User: The target is Notchless protein 1.

Target sequence: MIASASFDKSVRLWDGVTGKFICALRGHVADVYMVSWSADSRMLVSGSKDSTVKVWDAGKRKLKEDLPGHADEVFAVDWSGDGARVVSAGRDKVVKIWKQ

Starting minibinder: GFSEEKIKKMFKEFESSDDKKYKFKISIEDNNGNKLEKSVELTLKQLLALLVIILEFLQKSDDFVSVTIEFDPDSSEEKFIIAMALMRIFRAIS

Here is the predicted structure of the unmutated complex.
């Protein structure tokens, strides 16, 4: 399964073998700039122009957690190697590390 | 995931700019709302070393911790480089 950030305010999921569209994860209210898979491929994190960081359960295709985010656009997100923490970087000149 | 090669590459990038110091404000908040906040002036190499220590300590703690690193805005292009370097380090250490 492949995930992409979209300017349509969604994280899009695609079949990794066929390349076919599966679904759009909605909840962001502006462009999604970056998405990243957890190491176990069960969770996604997304960062958006709406200044929020969201965590998604890919298997359930649902929002799991809405993190407080930043004072400005979030341009980068990632997971720790063990999936226990999330890091985000914003245009507010701040890097934040979040416990999952 | 630990990635020794990614960490080594980041140290190499910092060697080319390691004499310039930047002002950072580092805040750590626990699950009880207690906040530790320090302003420091460090090279990128020194910041990297400090973050390795902080993140290793935080790996051993069950307390919820929010860590915030605020940059000095003297160089707009370097803010993205610093942020991306910190993101790479975070992934490699944890």
């Amino acid at each position: 399964m492949i995930a992409s950030a979209s300017f349509d305010k969604s994280v899009r999921l695609w079949d990794g073998v066929t390349g076919k569209f599966i679904c759009a994860l909605r909840g962001h209210v502006a462009d999604v700039y970056m998405v990243s898979w957890s190491a176990d491929s069960r969770m996604l994190v997304s960062g958006s122009k709406d200044s929020t960081v969201k965590v998604w359960d890919a298997g359930k295709r649902k929002l799991k957690e809405d993190l407080p985010g930043h004072a400005d656009e979030v341009f980068a997100v990632d997971w720790s190697g063990d999936g226990a923490r999330v890091v985000s970087a914003g245009r507010d000149k701040v890097v934040k590390i979040w416990k999952q | 995931g630990f990635s020794e090669e990614k960490i080594k590459k980041m140290f190499k990038e910092f060697e080319s700019s390691d004499d310039k110091k930047y002002k950072f404000k580092i805040s750590i908040e626990d699950n009880n709302g207690n906040k530790l906040e320090k302003s420091v002036e460090l090279t990128l190499k020194q910041l990297l070393a400090l973050l390795v220590i902080i993140l290793e300590f935080l790996q051993k703690s069950d307390d919820f911790v929010s860590v915030t690193i605020e940059f000095d805005p003297d160089s707009s292009e370097e803010k993205f480089i610093i942020a991306m370097a910190l993101m790479r380090i975070f992934r490699a250490i944890s």

All structures and binding effects discussed here are computed, not measured.

Would you expect F71H to loosen this binder's hold on the target?

Expert: No, the predicted hold is about the same. On binder strand 3, histidine keeps phenylalanine's packing and backbone pairing with target K93 and adds a hydrogen bond to its backbone. Binder L58 loses its bond to target R85, perhaps offsetting that. The starting design remains the current lead.

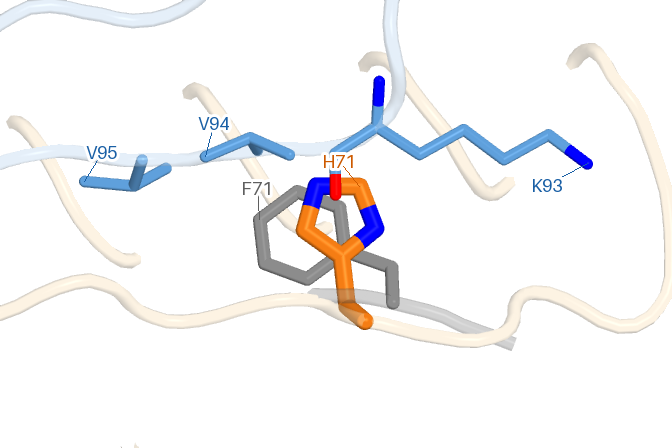
F71H beside target K93, V94 and V95, with the old side chain gray, the new orange and the target blue. These views use one predicted model apiece and draw its polar contacts as dashes; a bond that most other predictions lack is treated as absent in the text.

User: Is the F64V+S94N variant a better binder than the current lead?

Expert: No, they are predicted to be on par, so neither replacement is kept. Both loop positions loosen their packing, V64 against target K99 and N94 against target S80, while binder L58 gains contact with target R85.

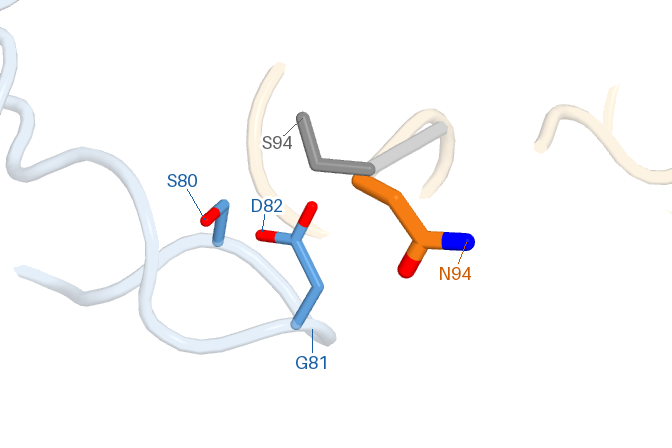
S94N beside target S80, G81 and D82.

User: Before I order V67E+M87L, does it hurt binding?

Expert: Yes, predicted binding suffers, and no reliable complex emerges. In the lead, V67 on strand 3 pairs with and rests against target I97, while M87 on helix 3 covers a patch including target A76 and V87. A charge beside that isoleucine could be costly, but this pair alone cannot assign blame.

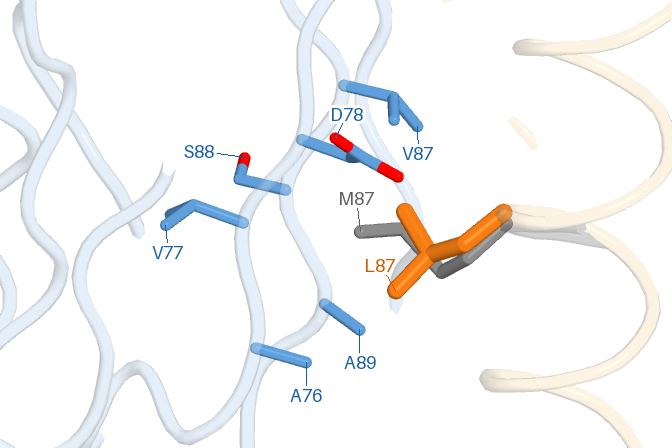
M87L beside target A76, V77 and V87.

User: What would you expect M87L alone to do to binding strength?

Expert: Probably nothing, so the lead stands. The shorter, branched leucine still touches target A76 and V87, though it gives up V77, D78 and S88. This points to V67E, alone or in combination, as the previous variant's problem.

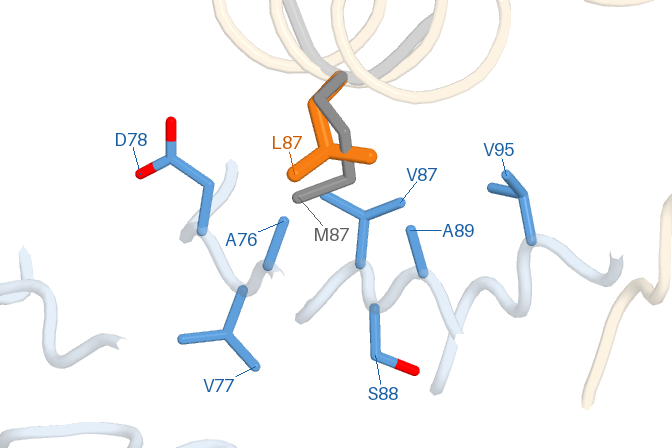
M87L beside target A76, V77, D78, V87 and S88.

User: Would D63Y+I69Y+F90Y disrupt binding?

Expert: Yes, modelled binding is disrupted, leaving the binder's placement uncertain. In the lead, loop residue D63 only grazes target K99, strand residue I69 pairs with target V95, and helix residue F90 nestles among target W79, V87 and I97. Extra bulk or a buried hydroxyl might fit poorly.

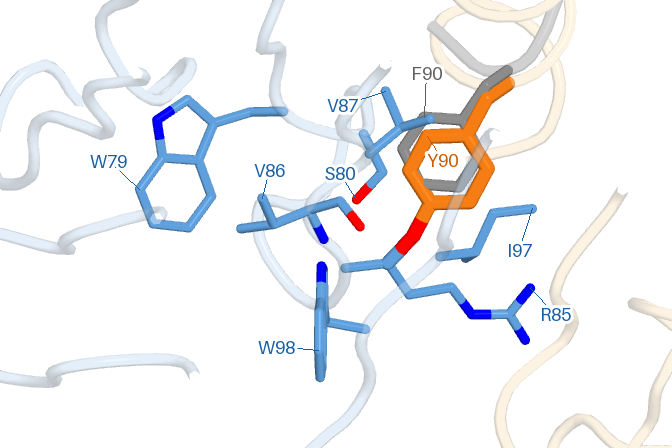
F90Y beside target W79, R85, V87 and I97.

User: Would you expect S61P+V67A+E70D to loosen the hold?

Expert: Yes, it is predicted to loosen, with no dependable bound structure. Shortening binder V67 and E70 could remove their packing against target I97 and V94, and proline may constrain the loop near target R85. Any of these could contribute.

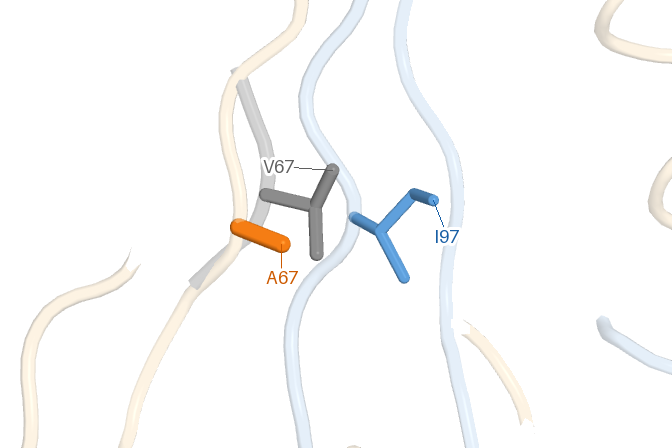
V67A beside target I97.

User: Is D62F+E70L a better binder than the current lead?

Expert: No, it is predicted to be poorer, and its contacts cannot be trusted. The lead's loop residue D62 makes a backbone hydrogen bond with target K99, and E70 lies against target V94. Removing two acids near a lysine-rich target strand may be unfavorable.

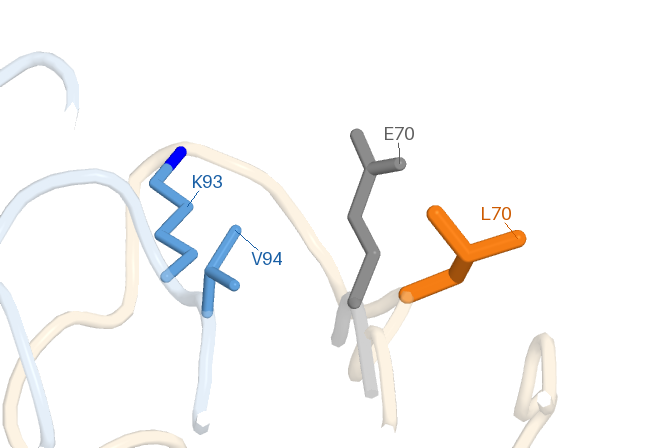
E70L, overlaid on the lead's pose, beside target K93 and V94.

User: Before E70L+A83G goes on the order sheet, does it hurt binding?

Expert: Yes, binding is expected to suffer, and no convincing arrangement appears. Glycine removes the methyl group that binder A83 sets against target F75 and may destabilize helix 3. E70L, facing target V94, now features in two poorer variants, though neither isolates it.

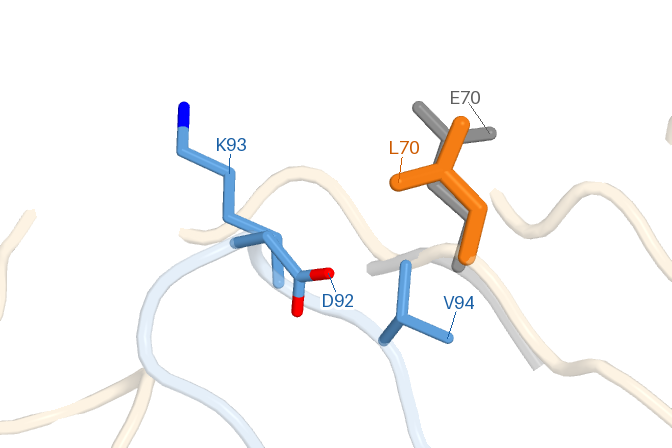
E70L beside target D92, K93 and V94.

User: What should M84H+L86V+R91M do to binding strength, if anything?

Expert: Probably nothing, and the lead is unchanged. Along binder helix 3, H84 settles more closely against target F75, V86 retains contact with target V95, and M91 touches target D78 without arginine's salt bridge. New packing may compensate for the lost charge pair.

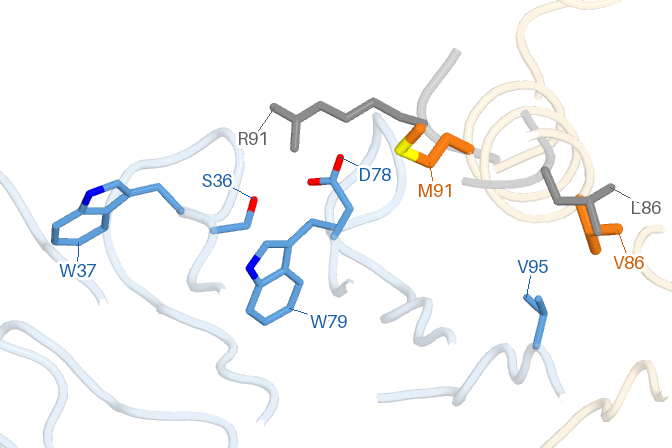
R91M and L86V beside target D78, W79 and V95.

User: Would I69N+F71D disrupt binding?

Expert: Yes, the prediction is weaker binding with no well-defined complex. These binder positions pair with target V95 and K93 through the backbone. Asparagine and aspartate are polar and form strands poorly, so they may undermine the structure that presents those hydrogen bonds.

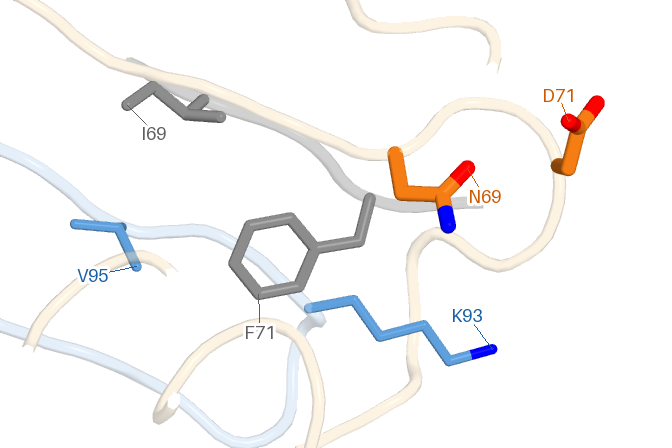
I69N and F71D, overlaid on the lead's pose, beside target K93 and V95.

User: Would you expect L51M+K79A to loosen the hold?

Expert: No, the predicted hold tightens greatly, and this becomes the current lead. On helix 2, M51 brushes target I97, where leucine has no steady contact. K79 lies near target R91 and K93, so alanine, which only skims K93, may relieve charge repulsion. Binder S94 also gains a backbone bond with target G81. These modest changes do not fully explain so large a gain, and neither replacement is isolated.

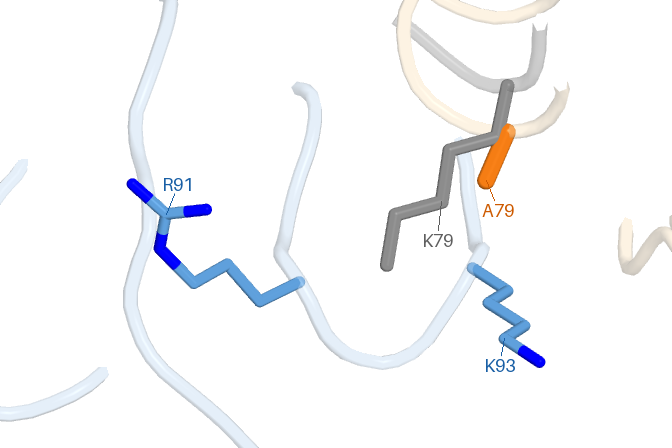
K79A beside target R91 and K93.

User: Is T68D+A83S+S94N a better binder than this new lead?

Expert: No, they are computed to be on par, so the lead stays. On strand 3, D68 adds a salt bridge to target K96, while S83 touches target F75 as alanine does. N94 loses packing against target S80, possibly cancelling a benefit.

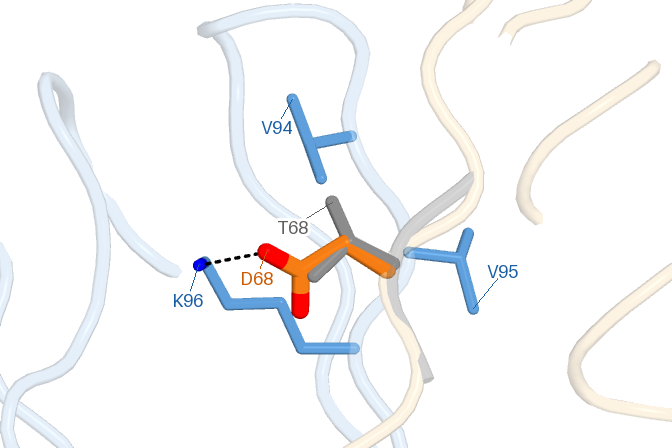
T68D beside target V94, V95 and K96.

User: Before I order L58M+S94N, does it hurt binding?

Expert: Yes, predicted binding suffers. On helix 2, M58 trades a backbone hydrogen bond with target R85 for packing against target I97, while N94 keeps serine's contacts. Earlier variants lose that bond harmlessly, so the contacts leave this decline unexplained.

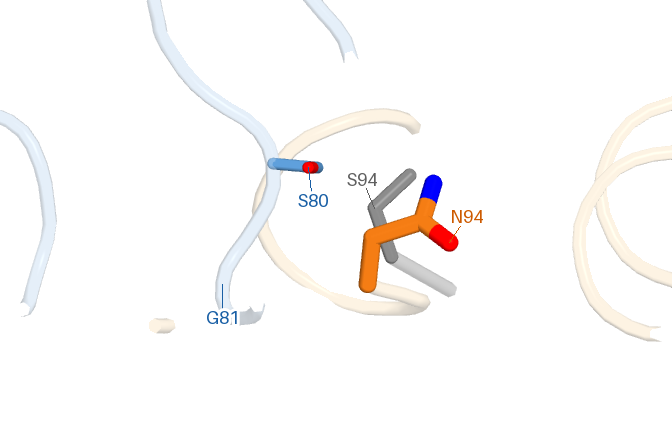
S94N beside target S80 and G81.

User: What would you expect L58M+E70K to do to binding strength?

Expert: Probably weaken it. Binder position 58 switches its backbone bond from target R85 to K99. K70 still lies against target V94, but binder F71 loses that residue and binder A83 loses target F75. The interface seems to shift, and either replacement could be responsible.

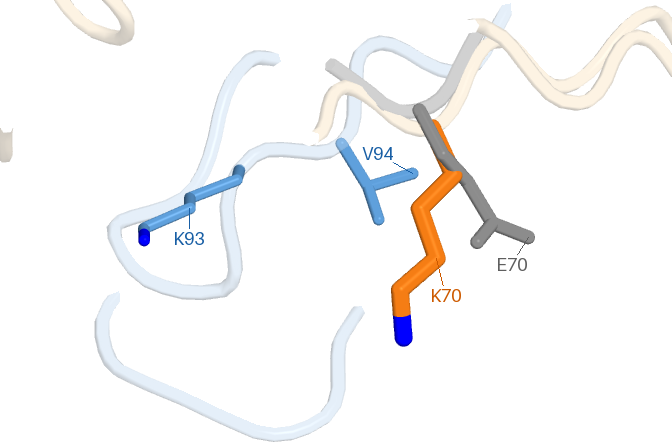
E70K beside target K93 and V94.

User: Would T68D+E70K+S94N disrupt binding?

Expert: Yes, modelled binding is weaker. D68 forms its salt bridge with target K96 and K70 bonds to the backbone of target D92, but N94 loses its grip on target S80 and G81. Binder F71 and M87 also shed some packing, which the new polar contacts apparently cannot make up for.

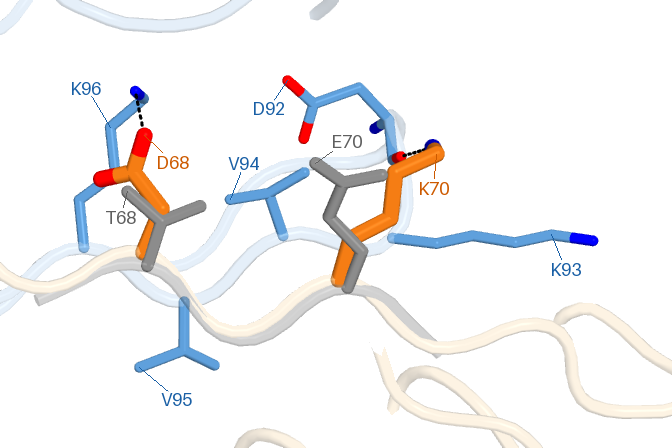
T68D and E70K beside target D92, V94 and K96.

User: Would you expect E70K+F80Y to loosen the hold?

Expert: No, the predicted hold is essentially unchanged, and neither replacement is kept. K70 maintains contact with target V94, and Y80 on helix 3 keeps an aromatic ring against target F75, although binder S94 loses its bond to target G81. Lysine at 70 therefore seems tolerable in some settings.

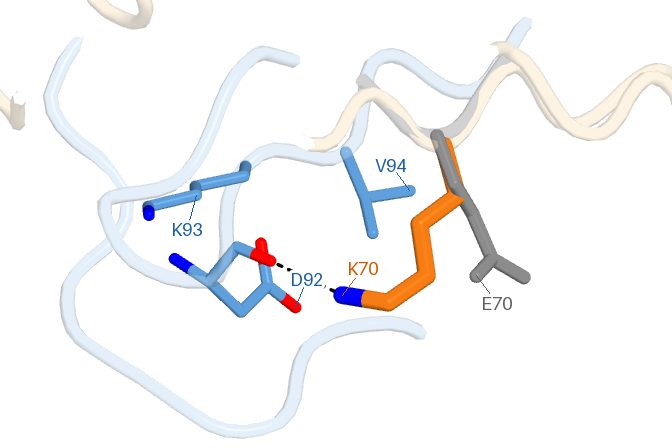
E70K beside target D92, K93 and V94.

User: Is T68D+S76E+A83S a better binder than the current lead?

Expert: Yes, it is predicted to be better, and all three replacements carry forward. On helix 3, E76 forms a salt bridge with target R91, where serine has no lasting contact. D68 adds one with target K96, and S83 stays against target F75. Since T68D+A83S is neutral alongside S94N, the difference plausibly comes from adding E76, retaining S94, or both.

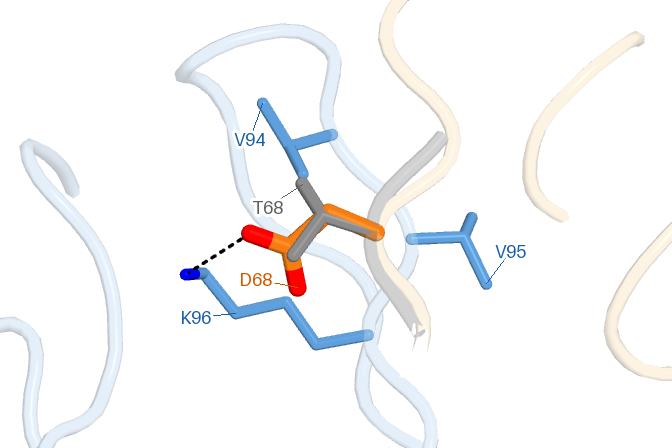
T68D beside target V94, V95 and K96.

User: Before I put F64V on the order sheet, does it hurt binding?

Expert: No, it is predicted to help, and it joins the current lead. F64 only grazes target R85 and K99, whereas V64 makes a backbone hydrogen bond with R85. The smaller residue may let the loop settle closer. The earlier neutral result with F64V+S94N suggests that the benefit depends on the rest of the sequence.

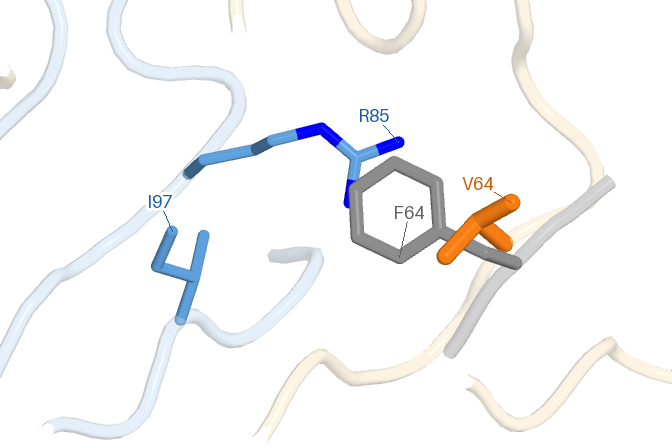
F64V beside target R85 and I97.

User: What would you expect M87L+S94N to do to binding strength?

Expert: Probably weaken it, so the lead stands. L87 gains contact with target V95 but gives up V77, S88 and A89, and N94 loses the backbone bond with target G81. M87L alone is neutral in the starting design, so the cost may come from S94N, the combination or the changed background.

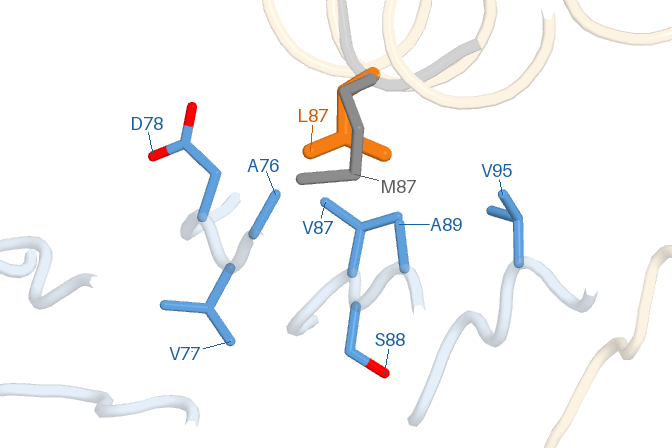
M87L beside target A76, V77, V87, S88, A89 and V95.

User: Which design is best overall, and what does this target want from a binder?

Expert: The best carries L51M+F64V+T68D+S76E+K79A+A83S. It is predicted to bind far better than the start, with a confidently modelled interface.

Final sequence: GFSEEKIKKMFKEFESSDDKKYKFKISIEDNNGNKLEKSVELTLKQLLALMVIILEFLQKSDDVVSVDIEFDPDSEEEAFIISMALMRIFRAIS

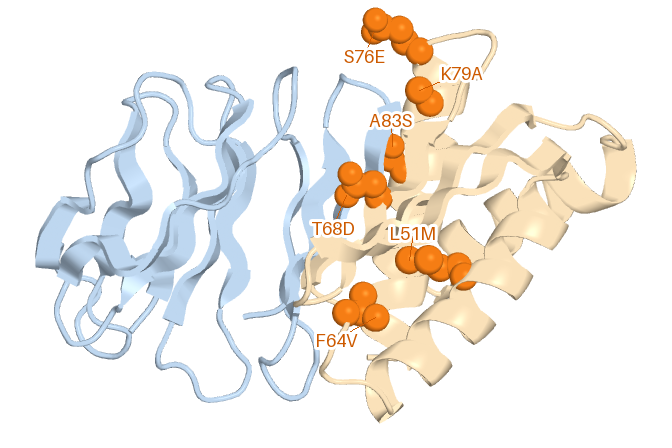
The whole final complex, with the target pale blue, the binder pale orange and side chains that differ from the start as orange spheres.

The predictions favor a binder that pairs a strand with the target's and packs a helix alongside. Binder V65, V67, I69 and F71 make backbone bonds with target K99, I97, V95 and K93. Hydrophobic, strand-forming side chains appear to suit these positions, with histidine tolerated at 71.

On helix 3, they favor an aromatic residue at 80 against target F75, methionine at 87 across target A76 and V87, and phenylalanine at 90 beside target W79 and I97. In the loops, valine at 64 and serine at 94 support backbone bonds to target R85 and G81.

Around this core, the favored design complements the target's positive charges, with acids at 68 and 76 facing target K96 and R91 and a small neutral residue at 79, although these and M51 all arrive in combinations. The predictions argue against combinations that put charged or small polar residues at 67, 69 or 71, or that include L58M or E70L. An added salt bridge does not guarantee stronger predicted binding, particularly when packing or backbone bonds are lost elsewhere.